# Tuning an antibody Fv against an archaeal DUF4364 protein

The target is a DUF4364 family protein from a Candidatus Bathyarchaeota archaeon, possibly a single domain of it: MKNLNTELAKVILHELNRQPLSRTELEKHTLQKAGTHATFESTFNHLVYGGYVEKNSPKYRAKYVMTDKGVAMLKALEESKH

The starting antibody Fv, with its heavy and light variable domains: VH: EVQLQESGAELMKPGASVKISCKATGYTFNKYDMEWIKQRPGHSLEWIGEIDLGEGSGYYNEKVKGKVTFTADASSNTAYMQLSSLTSEDSAVYYCARIGLGFRYWGQGTTLTVSS VL: DIELTQSPATLSVTPGDSVSLSCRASQSVEDDLHWYQQKSHESPRLLIKYADQLLSGIPSRFSGSGSGTDFTLSINSVETEDFGVYFCQQVKSDRVTFGGGTKLDIK

The two are predicted to dock like this:
Amino acid sequence: MKNLNTELAKVILHELNRQPLSRTELEKHTLQKAGTHATFESTFNHLVYGGYVEKNSPKYRAKYVMTDKGVAMLKALEESKH
Amino acid sequence: EVQLQESGAELMKPGASVKISCKATGYTFNKYDMEWIKQRPGHSLEWIGEIDLGEGSGYYNEKVKGKVTFTADASSNTAYMQLSSLTSEDSAVYYCARIGLGFRYWGQGTTLTVSS
Amino acid sequence: DIELTQSPATLSVTPGDSVSLSCRASQSVEDDLHWYQQKSHESPRLLIKYADQLLSGIPSRFSGSGSGTDFTLSINSVETEDFGVYFCQQVKSDRVTFGGGTKLDIK
Repeated sequence: MKNLNTELAKVILHELNRQPLSRTELEKHTLQKAGTHATFESTFNHLVYGGYVEKNSPKYRAKYVMTDKGVAMLKALEESKH
Repeated sequence: EVQLQESGAELMKPGASVKISCKATGYTFNKYDMEWIKQRPGHSLEWIGEIDLGEGSGYYNEKVKGKVTFTADASSNTAYMQLSSLTSEDSAVYYCARIGLGFRYWGQGTTLTVSS
Repeated sequence: DIELTQSPATLSVTPGDSVSLSCRASQSVEDDLHWYQQKSHESPRLLIKYADQLLSGIPSRFSGSGSGTDFTLSINSVETEDFGVYFCQQVKSDRVTFGGGTKLDIK
């Protein structure tokens, strides 16, 4: 996925840095930045398939956490804005 | 690195109870649920259930309700599975596992033999 | 529960052969299907996540394909270290299930 929405990805990762959140909670917390469900879904799926975030259990409605790869991505995104 | 270390093999008599441990290292213990899987000789893998290590609550496969209890000790980063009223059908290898886009991390397995 | 049917039950091959292992789900699991290898006396090892995503460190001769109900694990040019049992797993439902396994044996 070449066209990652890096601003939304940063916000998603920042929310997960604070606490584990379900997919629905995360979309609600990032709605202002995402603007649409489709934009959130595309960005979030990129983070999941890329291994930056993952479920903390196999349950369908499990919460998500950042992986070590996700933590590194967030750090890099924060540094590039300065 | 993530590692899951299980307790040693158990030889038990029918009717007894046994407690299998799984010590987790290399990550924050209560960040992920702990999964438990059974494998009888010559059979496939059977998911037993999981424990939410933050809340301490277990979610069990219906097939094992009343047989299995999950507990944990956060101070030692150890999850436990207790099996009660053992029968020969409980003879199996028992794995603990942690999710990571699939069950990426597995304990080495605990062999339980129930023999009269 | 979602049943996963693996075929064949046993596949006997000579090193260098290419093989395909089948996993069929009783209802759609979309892409929520994983593949594991289990060698004798070892824990299962995750090979492929989400139908077709090869884990880091797994040889490129392994590949996965399919979606919905029909999935395939392919091994191009089997090596002696590949013999063992292969399991598919669905995580679409909260009640995780595994296939019955395919044993890959030396001919």

The site includes target Glu54, Lys55, Val65 and Met66 in strands, a loop running through Asn56, Ser57, Pro58 and Lys59, and Pro20 from another loop. Numbering is sequential along each chain and follows no antibody scheme.

Every structure and binding outcome here is computed, and nothing was measured. Each variant is built on the best design so far, called the template, and compared with it.

## Heavy CDR2, its neighbours and the target loop

The first variant changes heavy tyrosine 59 to aspartate, in CDR2. The starting Fv cannot be placed reliably on the target, so the tyrosine's contacts are unknown. Aspartate versus the starting design: predicted stronger. A credible complex appears, with a salt bridge from heavy Asp59 to target Lys59, and this charge pairing probably helps fix the Fv on the loop. The variant becomes the template.

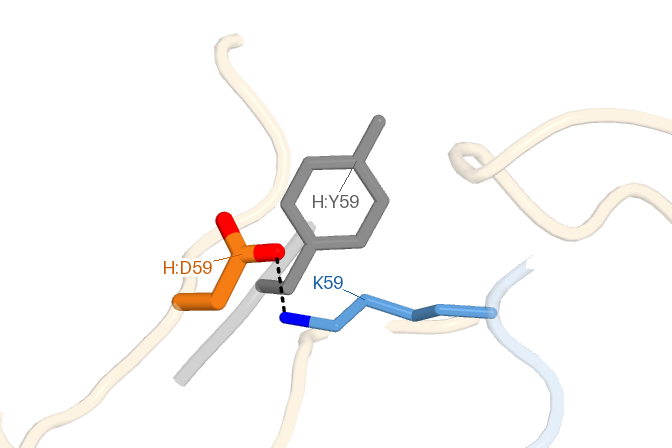
Heavy tyrosine 59 to aspartate beside target Lys59, with the old side chain gray, the new one orange and the target blue. Each close-up shows one of several predicted models, with close polar atoms joined by dashes; the text goes by what most predictions agree on, which may be fewer bonds.

Next come heavy glutamate 35 to serine, glutamate 50 to tryptophan, aspartate 59 to glutamine and leucine 101 to histidine. In the template, heavy Glu35 rests on target Pro58, and heavy Leu101 grazes target Glu54. Heavy Glu50 hydrogen-bonds to target Ser57 and, like heavy Asp59, forms a salt bridge with target Lys59. With these mutations in place, predicted binding is far weaker. No dependable complex remains. Removing both acidic partners of the lysine is a plausible cause, though the mutations cannot be separated here.

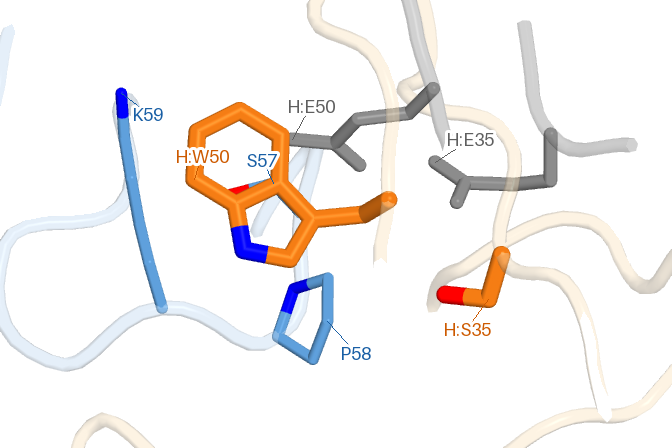
Heavy glutamate 50 to tryptophan and glutamate 35 to serine, with target Ser57, Pro58 and Lys59.

Another variant combines heavy tyrosine 32 to threonine, aspartate 33 to tyrosine, glutamate 50 to leucine and isoleucine 99 to asparagine. Heavy Tyr32 lies against target Glu54, Asn56 and Val65, hydrogen-bonding to the glutamate. Heavy Asp33 pairs backbone to backbone with target Asn56 and touches Ser57. Heavy Glu50 holds target Ser57 and Lys59, while heavy Ile99 covers target Asn56 through Pro58. With this set installed, the Fv is predicted to be a far inferior binder. It has no settled position, perhaps because so much of the contact surface changes at once.

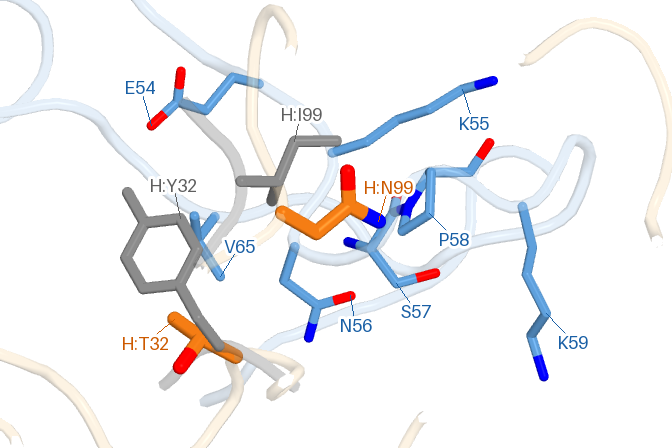
Heavy tyrosine 32 to threonine and isoleucine 99 to asparagine, overlaid on the template's pose, with target Glu54 through Lys59 and Val65.

Heavy aspartate 59 to tryptophan puts a large aromatic ring in place of a salt-bridge partner of target Lys59. Tryptophan versus the template: predicted weaker. The docking becomes uncertain, as it is with the original tyrosine, which suggests that a ring cannot stand in for the charge.

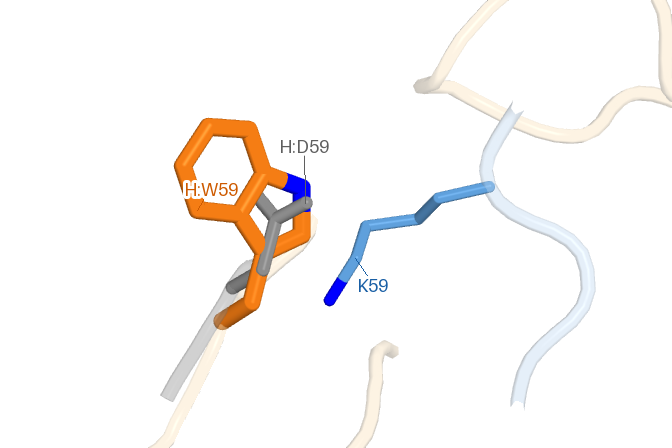
Heavy aspartate 59 to tryptophan, with target Lys59.

Heavy tyrosine 32 to isoleucine, glutamate 35 to glycine and isoleucine 99 to leucine arrive together. The tyrosine contacts target Glu54, Asn56 and Val65, and the other two both reach target Pro58. With these in place, modelled binding is far weaker than for the template. There is no trustworthy complex to inspect, but losing the aromatic ring or leaving a cavity at heavy position 35 could contribute.

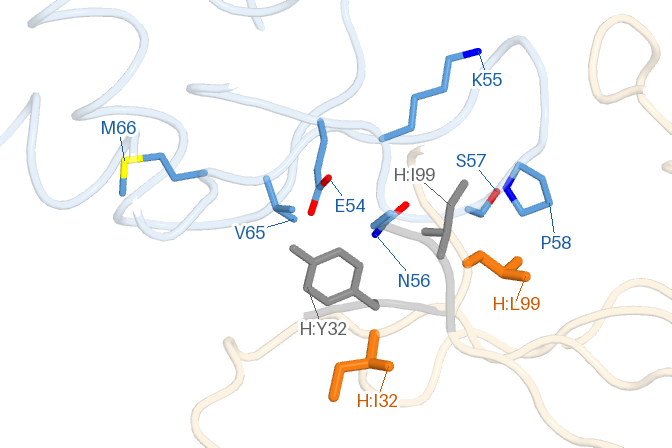
Heavy tyrosine 32 to isoleucine and isoleucine 99 to leucine, overlaid on the template's pose, with target Glu54 through Pro58, Val65 and Met66.

Heavy isoleucine 99 to aspartate alters only the CDR3 side chain lying across target Asn56, Ser57 and Pro58. With aspartate installed, the Fv is expected to be a much poorer binder. It loses its defined placement. A likely reason is the cost of stripping water from a carboxylate against a stretch of loop that offers no countercharge.

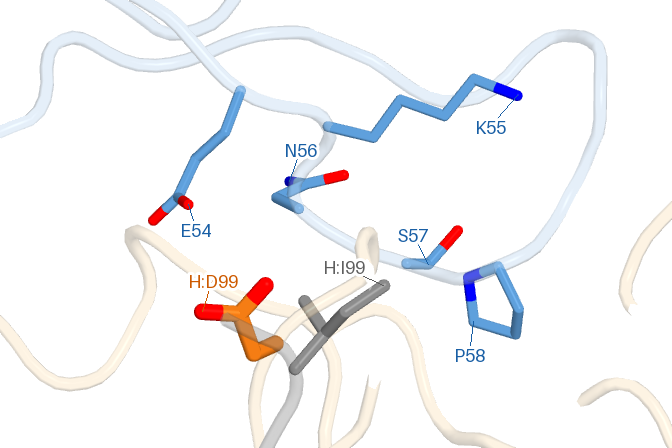
Heavy isoleucine 99 to aspartate, with target Glu54 through Pro58.

Heavy glutamate 35 to tyrosine changes a CDR1 residue that leans on target Pro58. Tyrosine versus the template: predicted far weaker. Aromatic rings often stack well on proline, but no reliable complex forms, so there may be too little room for one here.

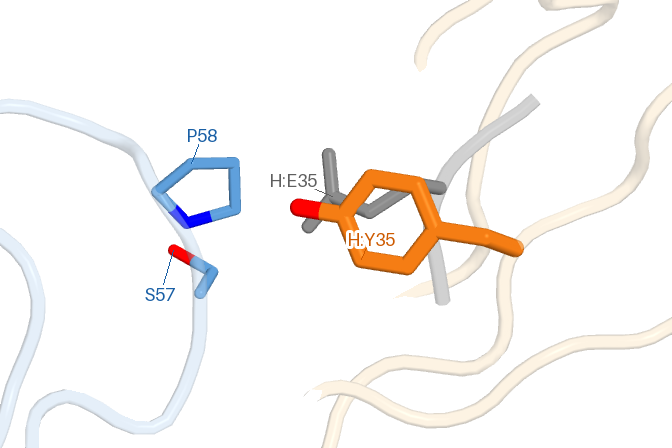
Heavy glutamate 35 to tyrosine, with target Ser57 and Pro58.

Heavy aspartate 59 to asparagine turns the acid paired with target Lys59 into an amide. With asparagine in place, predicted binding is weaker, and the Fv's position is again uncertain. Because the two side chains are nearly the same shape, this is the clearest sign that the charge matters. The template keeps heavy Asp59.

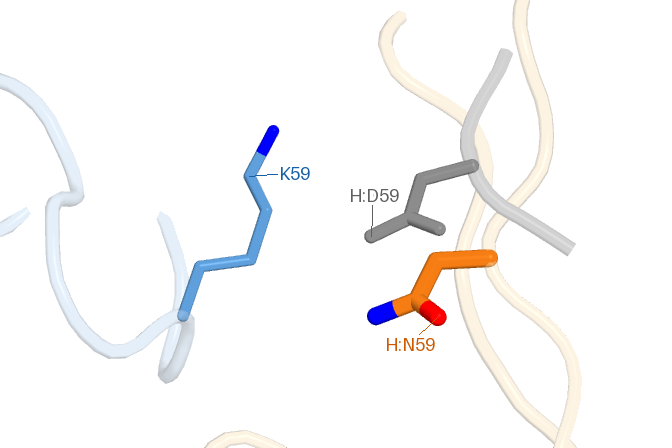
Heavy aspartate 59 to asparagine, with target Lys59.

## Heavy CDR3 and CDR1 along the strands

Heavy leucine 101 to alanine shortens a side chain that only brushes target Glu54. With alanine installed, the Fv is predicted to be a superior binder. The alanine touches that glutamate just as lightly, so the contacts do not explain the gain. Heavy Ala101 joins the template.

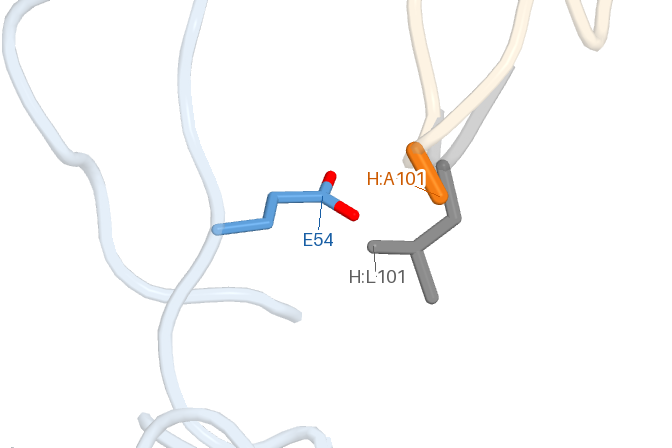
Heavy leucine 101 to alanine, with target Glu54.

The next variant carries heavy aspartate 33 to histidine, heavy isoleucine 99 to serine and light glutamine 53 to serine. Heavy Asp33 makes the backbone bond to target Asn56, heavy Ile99 lies on the target loop, and light Gln53 has no lasting target contact. With all three in place, computed binding is stronger, and all are carried forward.

Heavy His33 keeps the backbone bond and the contact with target Ser57, while heavy Ser99 only skims the loop. Light Asp94 gains a backbone hydrogen bond to target Lys59. Meanwhile heavy Glu50 loses its salt bridge to that lysine, and heavy Glu35 and light Val96 come off target Pro58. The loop may be settling differently between the chains, but no single mutation can take the credit.

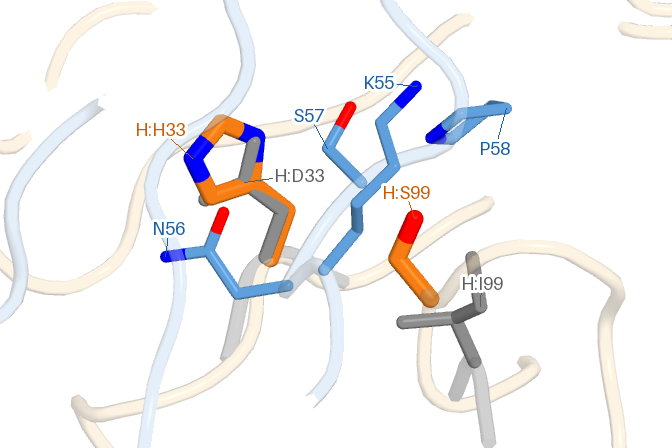
Heavy isoleucine 99 to serine and aspartate 33 to histidine, with target Lys55 through Pro58.

Heavy lysine 31 to asparagine replaces a residue that touches target Val65, hydrogen-bonds to the backbone of target Met66, and bonds through its own backbone to target Asn56. Asparagine versus the template: predicted equivalent. It keeps the Asn56 and Val65 contacts and trades the Met66 bond for contact with target Pro20, apparently an even exchange. The template is unchanged.

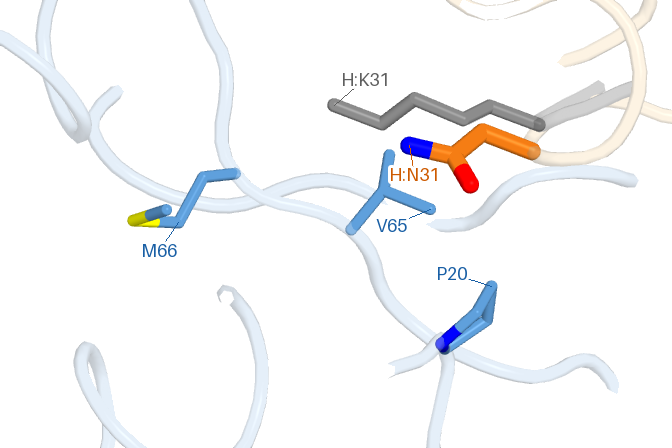
Heavy lysine 31 to asparagine, with target Pro20, Val65 and Met66.

Now take heavy histidine 33 to asparagine, glutamate 55 to aspartate, aspartate 59 to tyrosine and serine 99 to aspartate. In that order, the old residues pair with the backbone of target Asn56, graze target Lys63, bridge to target Lys59 and skim the loop. With these in place, predicted binding is far weaker.

Heavy Asn33 keeps the backbone bond, heavy Asp55 has no steady partner, heavy Tyr59 rests on target Lys59, and heavy Asp99 meets target Ser57 and Pro58. Light Asp94 loses its bond. Heavy Glu35 and Glu50 regain their earlier contacts, and heavy Arg104 adds a salt bridge to target Glu54. Judging by the single mutations, losing the acid at heavy 59 and adding one at heavy 99 probably outweighs those gains.

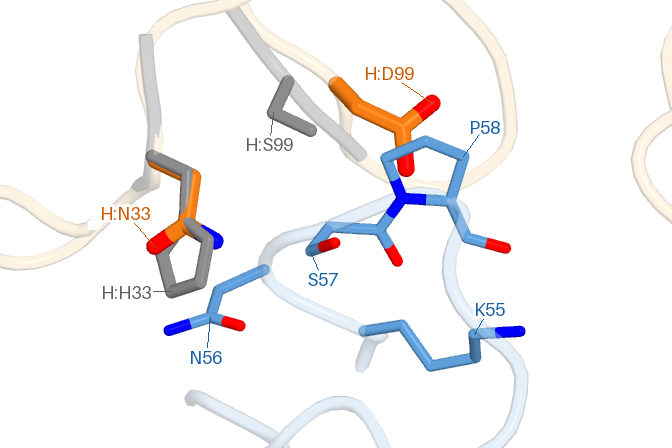
Heavy serine 99 to aspartate and histidine 33 to asparagine, with target Lys55 through Pro58.

Heavy tyrosine 32 to tryptophan enlarges the ring lying against target Glu54, Asn56 and Val65. With tryptophan installed, the Fv is expected to be an equivalent binder. The new ring covers the same residues without the tyrosine's hydrogen bond to Glu54, and a new bond from the heavy Ala101 backbone to that glutamate may compensate. Heavy Lys31 shifts from target Val65 to Pro20. The template stays as it is.

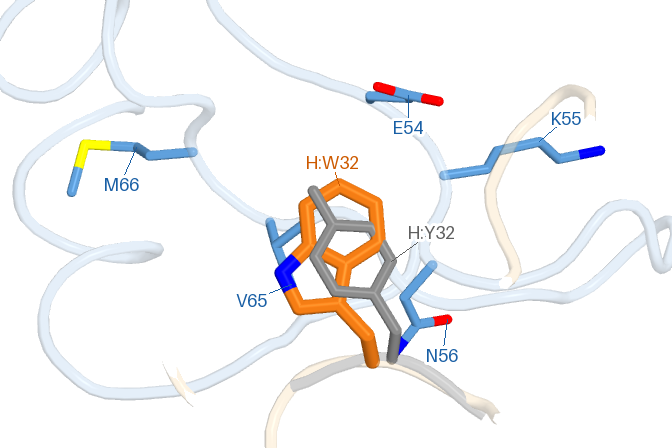
Heavy tyrosine 32 to tryptophan, with target Glu54 through Asn56, Val65 and Met66.

Heavy lysine 31 to asparagine and tyrosine 32 to tryptophan then appear together, along with heavy asparagine 30 to threonine and glycine 54 to serine. The lysine and tyrosine contact the patch around target Asn56 and Val65, whereas the other two make no consistent target contact. This combination versus the template: predicted stronger. It becomes the new template.

Heavy Asn31 and Trp32 make the contacts seen in their single variants, and the bond from heavy Ala101 to target Glu54 reappears. Heavy Thr30 and Ser54 have no steady target partners. Since neither contacting mutation helps alone, the gain may come from their pairing or from an effect of the other two on loop shape.

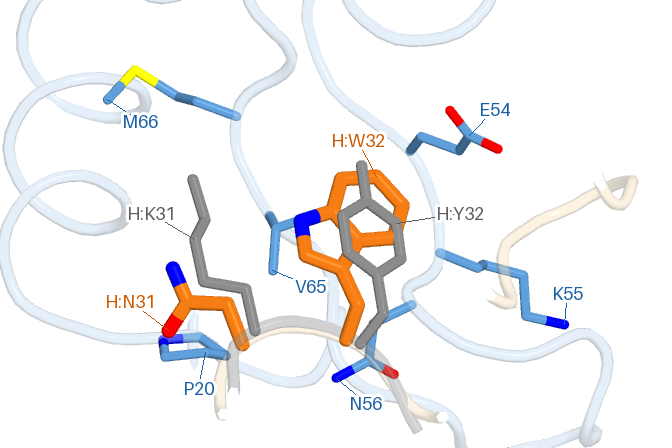
Heavy tyrosine 32 to tryptophan and lysine 31 to asparagine, with target Pro20, Glu54 through Asn56, Val65 and Met66.

## The heavy chain around target Asn56 and Ser57

Heavy serine 99 to glutamate lengthens and charges a side chain in light contact with target Asn56, Ser57 and Pro58. With glutamate in place, modelled binding is weaker. It packs against all three, heavy Glu35 and Glu50 recover their old contacts, and light Asp94 leans on target Lys59. However, target Glu54 loses both the heavy Trp32 contact and the heavy Ala101 bond. As with aspartate, an acid seems poorly suited here, even though it fills more space.

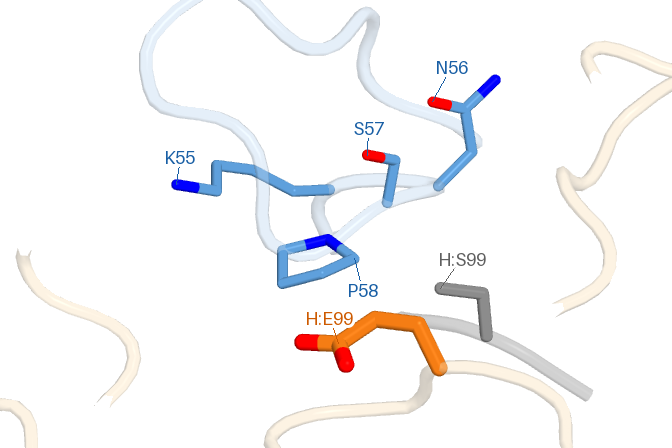
Heavy serine 99 to glutamate, with target Lys55 through Pro58.

Heavy tryptophan 32 to glutamate replaces the ring spanning target Glu54, Asn56 and Val65. With it installed, the Fv is predicted to be an inferior binder. The glutamate hardly reaches target Asn56 and Val65, and the backbone bonds from heavy His33 and Ala101 disappear. The ring probably supports those neighbouring bonds, and an acid may also repel target Glu54.

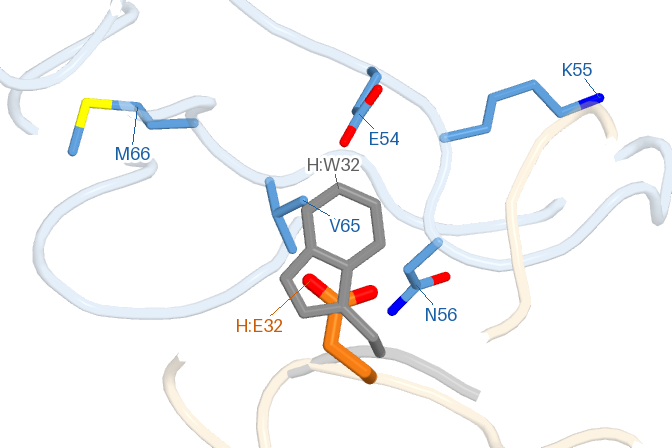
Heavy tryptophan 32 to glutamate, with target Glu54 through Asn56, Val65 and Met66.

Heavy glutamate 50 to tryptophan, now on its own, changes the residue that hydrogen-bonds to target Ser57 and lies against Lys59. Tryptophan versus the template: predicted far weaker. The ring still touches the lysine, and heavy Ser99 closes on target Ser57, but the hydrogen bond and the heavy Asp59 salt bridge are gone. The added bulk likely disturbs how the lysine is held.

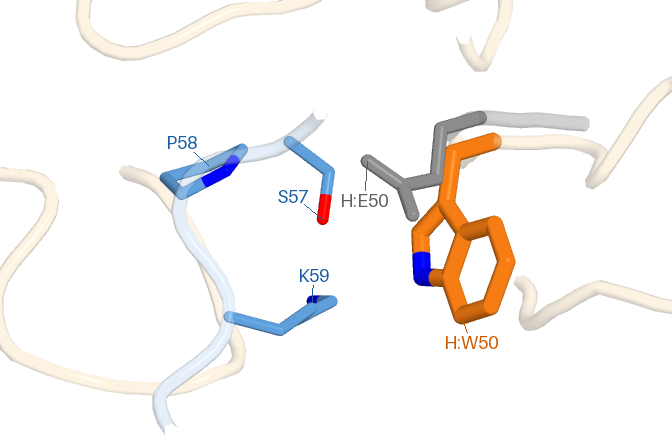
Heavy glutamate 50 to tryptophan, with target Ser57, Pro58 and Lys59.

Heavy glycine 100 to phenylalanine adds a ring where CDR3 passes lightly along target Glu54 through Pro58. With phenylalanine in place, predicted binding is far weaker. No reliable complex remains, suggesting that this position lacks room for a ring or needs glycine's backbone flexibility.

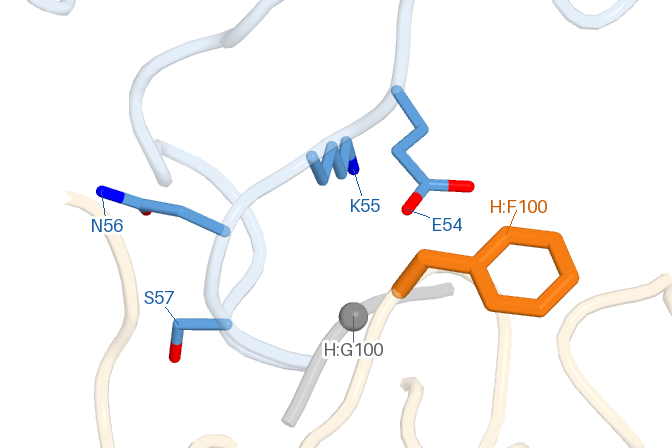
Heavy glycine 100 to phenylalanine, with target Glu54 through Ser57.

## The whole interface

The best design carries heavy Thr30, Asn31, Trp32, His33, Ser54, Asp59, Ser99 and Ala101, plus light Ser53. It is predicted to bind far better than the start, although confidence in its modelled interface is only moderate.

Its sequence: VH: EVQLQESGAELMKPGASVKISCKATGYTFTNWHMEWIKQRPGHSLEWIGEIDLSEGSGDYNEKVKGKVTFTADASSNTAYMQLSSLTSEDSAVYYCARSGAGFRYWGQGTTLTVSS VL: DIELTQSPATLSVTPGDSVSLSCRASQSVEDDLHWYQQKSHESPRLLIKYADSLLSGIPSRFSGSGSGTDFTLSINSVETEDFGVYFCQQVKSDRVTFGGGTKLDIK

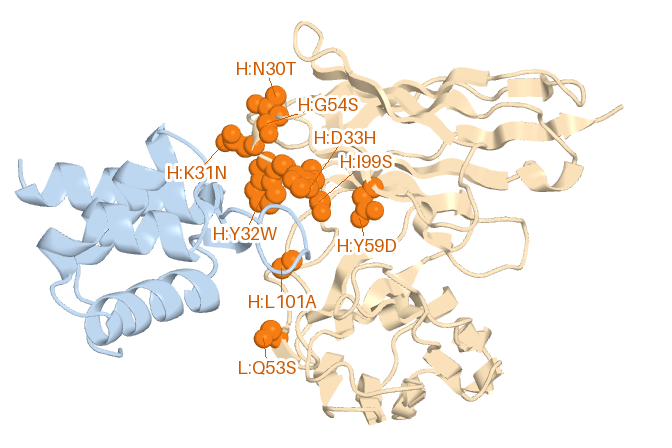
The final complex, with the target pale blue, the Fv pale orange and side chains that differ from the start as orange spheres.

Around target Lys59, the predictions favor an acid at heavy 59, supported by the light Asp94 backbone and by heavy Glu50, which also bonds to target Ser57. Over target Glu54, Asn56 and Val65, they favor an aromatic at heavy 32, either tyrosine or tryptophan. Flanking that ring, heavy 31 and 33 bond to target Asn56 through their backbones, which may be why each accepts more than one side chain. Heavy Phe103 and light Val91 give target Pro58 a nonpolar surface.

In heavy CDR3, the predictions favor small residues: glycine at 100 and alanine at 101, whose backbone bonds to target Glu54. Heavy 99 does best uncharged, with serine in the best design. They argue against acids at heavy 32 or 99, bulky rings at heavy 35, 50 or 100, and giving up the negative charge at heavy 59.